Student: The target is a bacterial lipoyl-binding domain-containing protein: MHELTVPKMGMDTTEVEILKWIVKVGDNVKKGDPVAEIEFEKATTEIESEVSGVIEEILFKEGDIVDVGSVICRIKND

The starting antibody Fv, numbered sequentially along each chain, is: VH: QVQLVQSGAEVRKPGASVKVSCKASGDTFSSNKISWVRQAPGQGLEWMGSILIIYDITAYAQKFQGRVTITADESTSTAYMELSSLRSEDTAIYYCARRKINKPALDSWGKGTLVTVSS VL: DIQMTQSPSTLSASIGDRVTITCRASEGIKNRLAWYQQKPGKAPKLLIYKASTLQSGAPSRFSGSGSGTDFTLTISSLQPDDFATYYCQQNRYNPWTFGGGTKLEIK

Predicted complex (target, then binder):
């Protein structure tokens, strides 16, 4: 089971906002597929899957503030 | 729930440094983000910076950049704020305050540490 | 830095009054606003976060509203325990910034 986390974004960014989930539980993803759109310090970007597999669990909802390093979803590897 | 116990009052001369401690109990230490907020006598609140303990990531207000260092020691469940090159304007009560991971608010506060900078 | 402007700076009111305090952000902060109460000699206490969510244990006579740049704290029926200074705080962008405070005094 792969735990996808909020990556370190810069020198002093400690948190992001989940703007939108691109995937839902049960979706198949490939490594590099976007899974969530996030905002930090007025910038918008996407968190991408680090593995190919199936989205098993989504831990936060749109609008949540999530600290860097928090697990945001779990992906069952192929 | 978290309790935050701060070190006692300090007196310093201009140009010196001070290090204030903030011991957390009642919750997993690494699941907290600790902020430091000061209040000069008769004045409002001023955020100085924070530490995301699990990854040791700090953020500082630009006003304090270069003079403030925020650290944490997981073995003692204690966060620290060190302020250097003290001036009389740094006389204030220094609070540590906790944000529960992923909660956008300072929901637990220490009682404050008075730091007095005088000649 | 986002400037937070509170008004009024001082407010006199009587027990039982409905009281409103306003807070304006210099740029949009969505709902990333908290309200704190501070009594003399004490640390601030969280009342409201996310603009309108009441903190566990805070009295239900406190409510918050607003989004974007304009926010309001309301006390529906003022009690003796409510005479304090109130601060708003934005927490959307670093550095987190506080309003200048509103001192609520007995009339």

Tutor: However plausible they look, all the structures and binding effects here are computed, not measured.

Student: What does heavy I101K do?

Tutor: Predicted binding is improved. Heavy Ile101, in CDR-H3, packs against the target's Asp67, whereas lysine only grazes Asp67 and Ser70. Heavy Leu52 also loses contact with Asp67. No salt bridge appears, but a positive, flexible side chain may suit this acidic neighbourhood better than a hydrophobic one. This mutant becomes the parent.

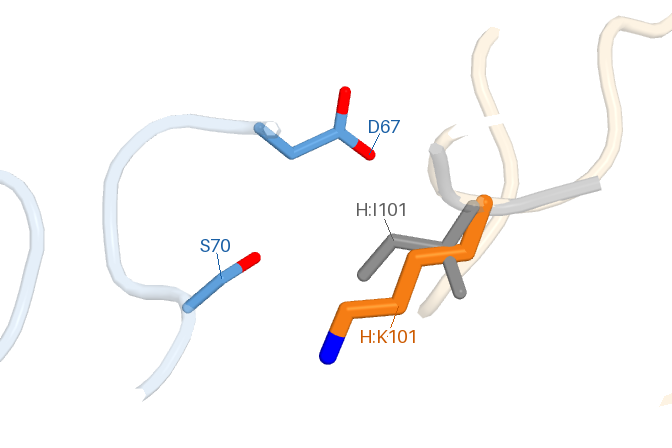
Heavy I101K beside target Asp67 and Ser70, with the old side chain gray, the new one orange and the target's residues blue. These views use one predicted model apiece and draw its polar contacts as dashes; the text counts only contacts that most of the models share.

Student: And light Y93S?

Tutor: It underperforms in silico. Light Tyr93, in CDR-L3, hydrogen-bonds to the target's Glu39 and packs against Glu41 and Lys42. Serine keeps a hydroxyl but hardly reaches that loop. Other contacts come and go, including a new salt bridge from light Lys30 to target Glu39, yet they apparently cannot replace the ring's reach and surface. Tyrosine stays.

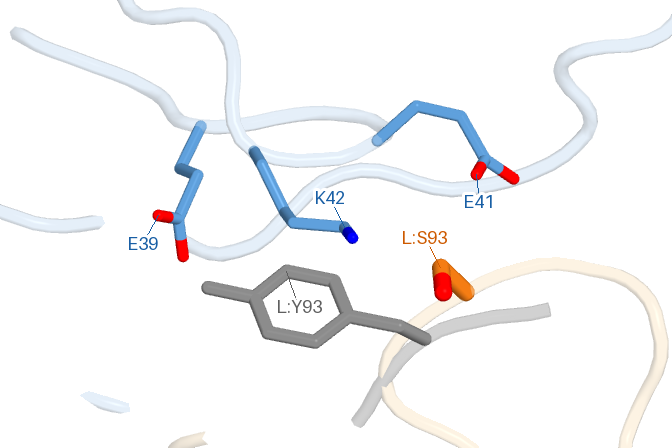
Light Y93S with target Glu39, Glu41 and Lys42.

Student: What about heavy Y55Q?

Tutor: That is expected to enhance affinity. In CDR-H2, tyrosine lies against the target's Lys8, Val68 and Gly69, and glutamine keeps the first two. Heavy Leu52 regains target Asp67 and heavy Ile57 gains Val68, although heavy Asn102 loses Phe60. Perhaps the slimmer side chain lets its loop settle closer. The change joins the parent.

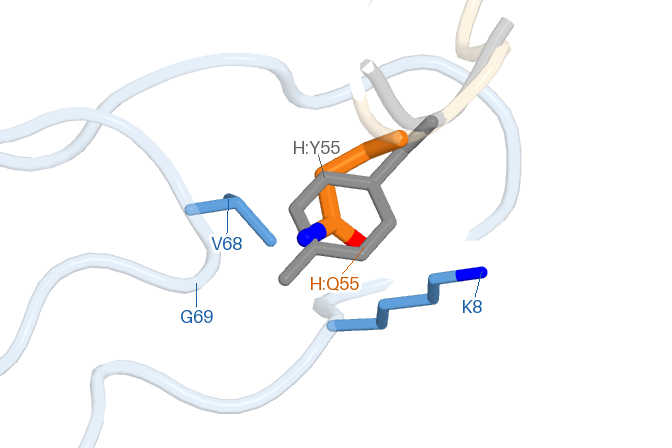
Heavy Y55Q with target Lys8, Val68 and Gly69.

Student: How does heavy I57V with light K30S/N94D fare?

Tutor: Predicted binding is sharply reduced, and no reliable pose emerges. In the parent, heavy Ile57 in CDR-H2 packs on the target's Asp12, Thr14 and Val68. Light Lys30 in CDR-L1 forms a salt bridge with Glu17, and light Asn94 in CDR-L3 brushes Asp12 and Glu41. Removing a positive charge and adding a negative one near these carboxylates could be costly, but no single change can be blamed. None is kept.

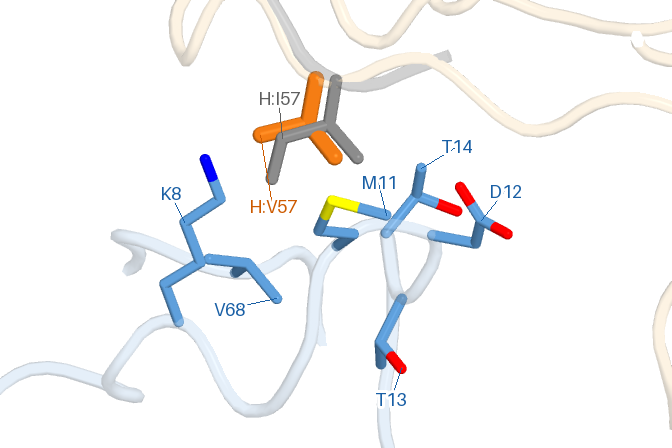
Heavy I57V with target Lys8, Met11 to Thr14, and Val68.

Student: Suppose we take heavy K101L.

Tutor: It is expected to hurt badly. Leucine packs against the target's Asp67, as the original isoleucine did, and heavy Asn102 recovers Phe60. Both hydrophobic residues do worse here than lysine despite touching more, which suggests that covering a carboxylate with hydrocarbon is less favorable than keeping a positive charge nearby. The parent retains lysine.

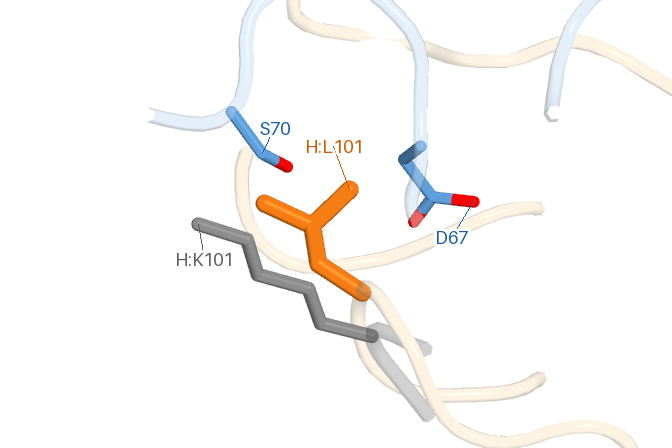
Heavy K101L with target Asp67 and Ser70.

Student: What happens with heavy I57H?

Tutor: This is predicted to destabilize the complex strongly. Histidine gives up isoleucine's packing on the target's Asp12, Thr14 and Val68 for contact with Lys8 and a hydrogen bond to the Thr13 backbone. Heavy Lys33 also stops packing on target Thr14. The ring may fit poorly among these particular neighbours, and the change is set aside.

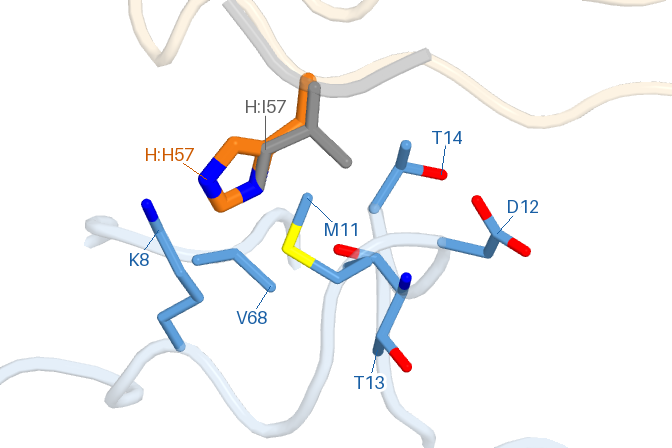
Heavy I57H with target Lys8, Met11 to Thr14, and Val68.

Student: And heavy S31N/K33R/I57S?

Tutor: The mutant underperforms severely in silico, with no trustworthy placement on the target. In the parent's CDR-H1, heavy Ser31 skims the target's Asp67, while heavy Lys33 packs on and hydrogen-bonds to Thr14 and pairs with Glu15. Arginine keeps the charge but is bulkier, and serine at heavy 57 offers little packing surface. Either could matter, though their effects cannot be separated. The parent stands.

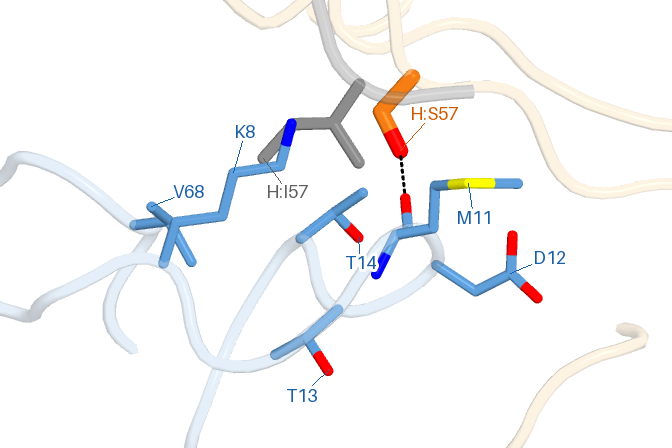
Heavy I57S with target Lys8, Met11 to Thr14, and Val68.

Student: Does heavy K100E make a difference?

Tutor: Predicted binding is essentially unchanged. Neither residue at this CDR-H3 position makes a lasting contact with the target, though heavy Asn102 picks up target Phe60. Even a charge reversal seems tolerable when the side chain does not engage the surface. It is not carried forward.

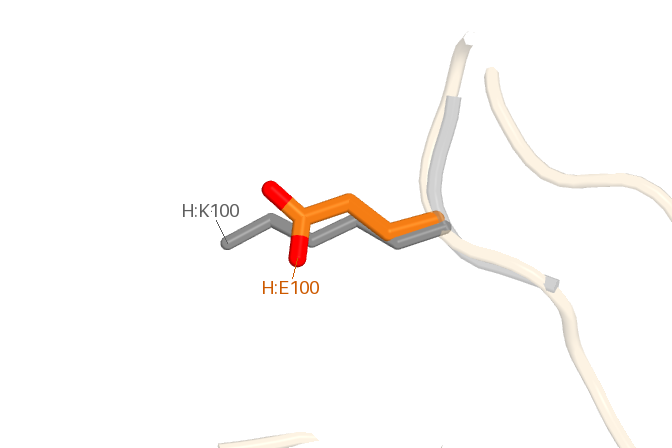
Heavy K100E, with no target residue close enough to draw.

Student: What of heavy S31N/A59L with light R92F?

Tutor: Together they are expected to reduce affinity greatly, and the pose becomes uncertain. In the parent, heavy Ser31 just reaches the target's Asp67, heavy Ala59 in CDR-H2 just reaches Asp12, and light Arg92 in CDR-L3 forms a salt bridge with Glu39. Phenylalanine cannot make that bridge, and leucine may crowd the Asp12 loop, but these are only candidate causes. All three changes are dropped.

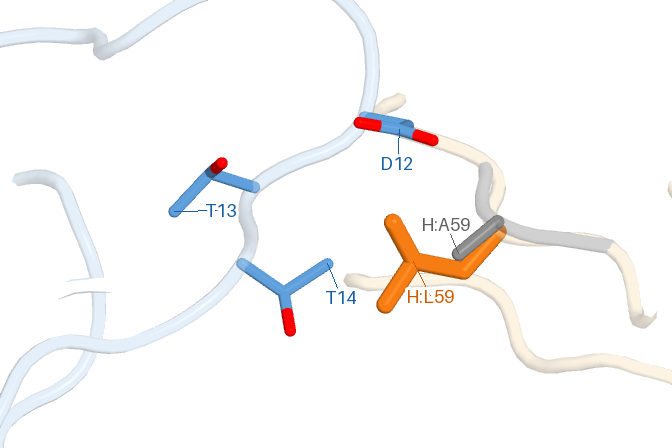
Heavy A59L, laid onto the parent's pose, with target Asp12, Thr13 and Thr14.

Student: And light N91V?

Tutor: It performs about like the parent in silico. Light Asn91, in CDR-L3, has only a glancing contact with the target's Glu15, and valine has no consistent one. Little seems to be at stake, and asparagine remains.

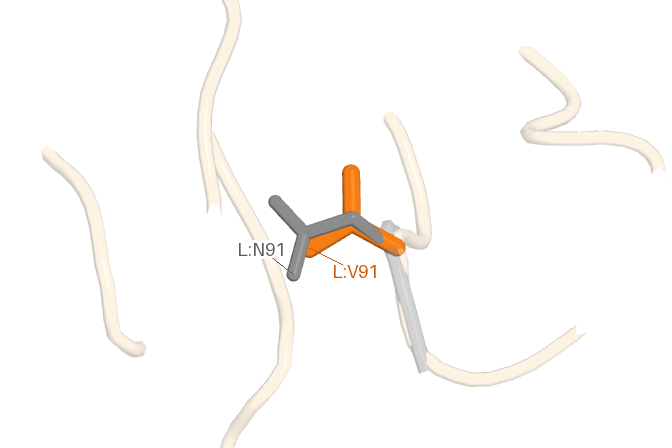
Light N91V, with no target residue near enough to show.

Student: How about heavy K33A/I57H/K103E?

Tutor: This mutant outperforms the parent in silico. Alanine at heavy 33 surrenders lysine's contacts with the target's Thr14 and Glu15, and heavy 103, in CDR-H3, has no persistent contact before or after. Heavy His57 now hydrogen-bonds to the backbone of target Met11 and Thr13 and packs on Met11, Thr14 and Val68. Heavy Gln55 trades its packing on Val68 for hydrogen bonds with Lys8 and Val68, while heavy Leu52 gains packing on Val68.

Student: Why does histidine behave differently now?

Tutor: Its surroundings differ. Removing heavy Lys33 may make room for CDR-H2 to settle against the target, but heavy K103E arrives with it, so neither can take the credit. All three changes enter the parent.

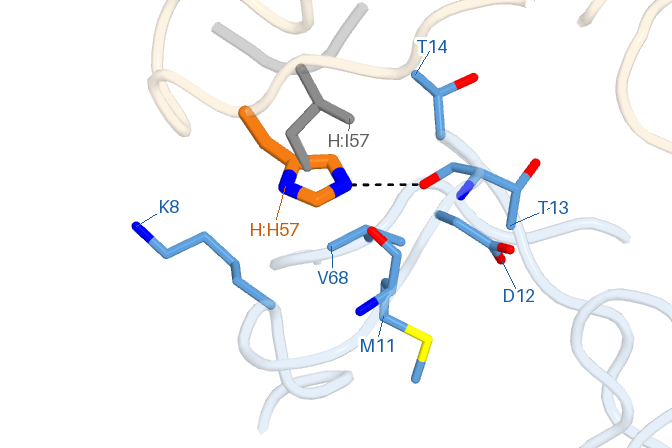
Heavy I57H with target Lys8, Met11 to Thr14, and Val68.

Student: What does heavy L52V/R99G with light N94I give?

Tutor: Predicted binding falls steeply, leaving no dependable pose. In the parent, heavy Leu52 in CDR-H2 packs on the target's Thr14, Asp67 and Val68. Heavy Arg99 in CDR-H3 hydrogen-bonds to Thr14 and forms salt bridges with Glu15 and Asp67, while light Asn94 hydrogen-bonds with Asp12 and Glu41. Glycine removes both bridges, a plausible cause, but the other changes also take away reach or polarity. None is adopted.

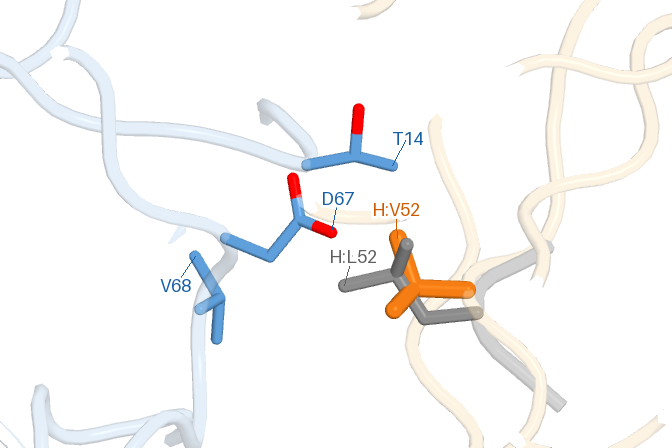
Heavy L52V, placed in the parent's pose, with target Thr14, Asp67 and Val68.

Student: And heavy A59I?

Tutor: It is expected to hurt. Alanine rests against the target's Thr13, and isoleucine extends that to Asp12 and Thr14, while heavy Leu52 loses Asp67. A branched hydrophobic group may crowd this polar loop and disturb packing nearby, so more contact need not mean a better fit. Alanine stays.

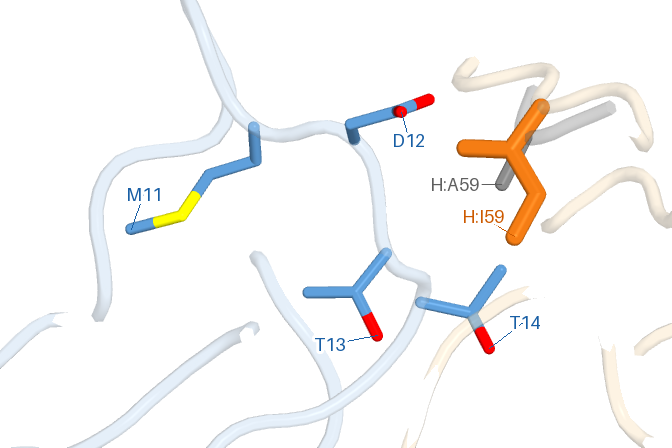
Heavy A59I with target Met11, Asp12, Thr13 and Thr14.

Student: How does light N94S compare?

Tutor: Predicted binding is reduced. Like asparagine, serine hydrogen-bonds to the backbone of the target's Asp12 and uses its own backbone to bond with Glu41. It adds packing on Asp12, and further contacts appear elsewhere with target Gly10, Met11 and Glu15. The contacts do not explain the loss. The parent keeps asparagine.

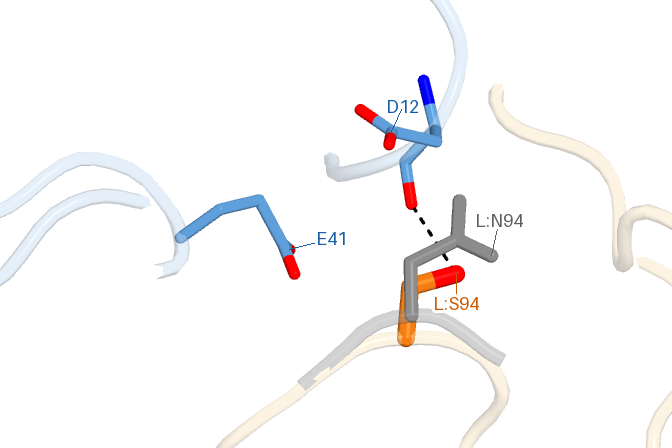
Light N94S with target Asp12 and Glu41.

Student: What if we make heavy H57I?

Tutor: Affinity is expected to stay about the same. Isoleucine packs only on the target's Val68, giving up histidine's contacts with Met11, Thr13 and Thr14. Heavy Gln55 loses its bond to target Lys8, while light Arg32 in CDR-L1 gains one to the Gly63 backbone. This suggests that the gain from heavy K33A/I57H/K103E owes little to histidine's hydrogen bonds. With no advantage to isoleucine, histidine remains.

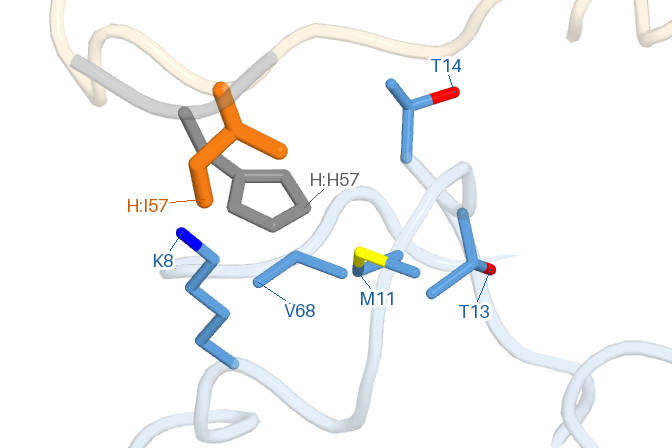
Heavy H57I with target Lys8, Met11, Thr13, Thr14 and Val68.

Student: And light K30E?

Tutor: It is predicted to destabilize the complex severely. Lysine packs against the target's Glu17 and forms a salt bridge with it. Glutamate instead puts a negative charge near both Glu17 and Glu39, probably turning attraction into repulsion. Unlike heavy 100, this position faces the target's carboxylates directly. Lysine is retained.

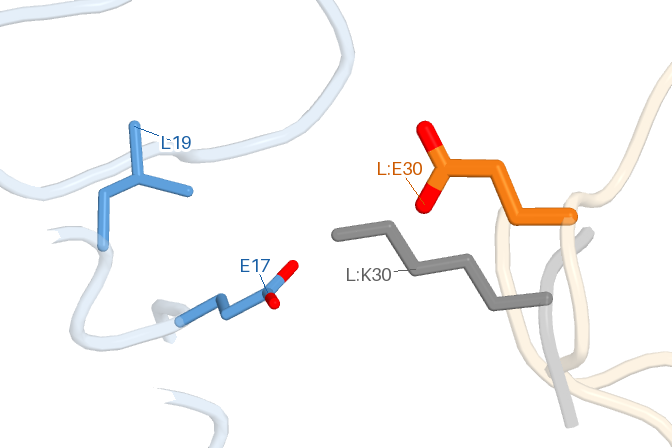
Light K30E with target Glu17 and Leu19.

Student: What does heavy N102W do?

Tutor: The mutant underperforms in silico. Heavy Asn102, in CDR-H3, packs on the target's Phe60 and Val66 and makes two hydrogen bonds with Asp67, one through its own backbone and one to the target's. Tryptophan packs on all three residues and Ser70 but loses both bonds, and heavy Leu52 loses target Val68. The extra surface apparently cannot make up for that precise pairing, so asparagine stays.

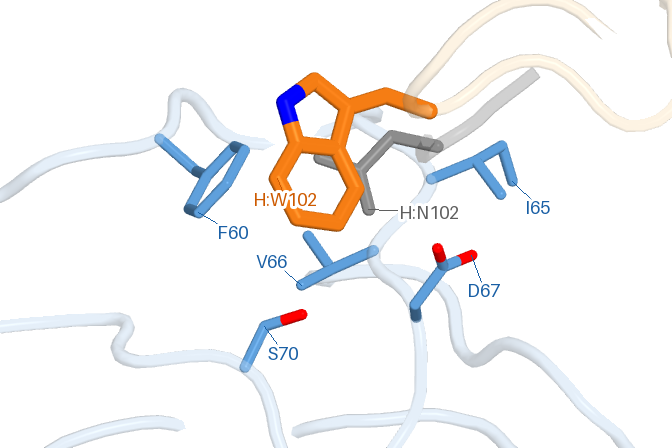
Heavy N102W with target Phe60, Ile65, Val66, Asp67 and Ser70.

Student: Which design comes out best overall?

Tutor: The one carrying heavy K33A/Y55Q/I57H/I101K/K103E, with the light chain unaltered. Its predicted binding is far better than the start's, though the modelled interface is only moderately certain.

Its sequence is: VH: QVQLVQSGAEVRKPGASVKVSCKASGDTFSSNAISWVRQAPGQGLEWMGSILIIQDHTAYAQKFQGRVTITADESTSTAYMELSSLRSEDTAIYYCARRKKNEPALDSWGKGTLVTVSS VL: DIQMTQSPSTLSASIGDRVTITCRASEGIKNRLAWYQQKPGKAPKLLIYKASTLQSGAPSRFSGSGSGTDFTLTISSLQPDDFATYYCQQNRYNPWTFGGGTKLEIK

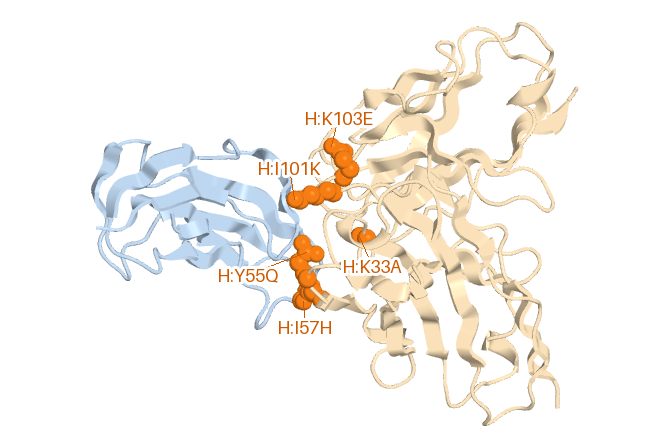
The final complex, with the target pale blue, the binder pale orange and side chains that differ from the start as orange spheres.

Student: So what does this target want from a binder?

Tutor: The predictions favor positive side chains facing its carboxylates: light Lys30 at target Glu17 and heavy Lys101 near Asp67. Heavy Arg99 pairs with target Glu15 and Asp67, and light Arg92 with Glu39, although neither is changed in isolation. Not every salt bridge is needed, since heavy Lys33 can go.

They also favor tyrosine at light 93, reaching target Glu39 to Lys42, and asparagine at heavy 102 and light 94, hydrogen-bonding with target Asp67 and Asp12 respectively. In CDR-H2, heavy Leu52 supplies packing around target Thr14 and Val68, heavy 55 prefers glutamine to tyrosine, and heavy 59 is best left small. Heavy 57 accepts histidine or isoleucine once heavy K33A/K103E is present.

They disfavor a negative charge at light 30, hydrophobic residues at heavy 101, and added bulk at heavy 59 or 102, even when it brings more contact.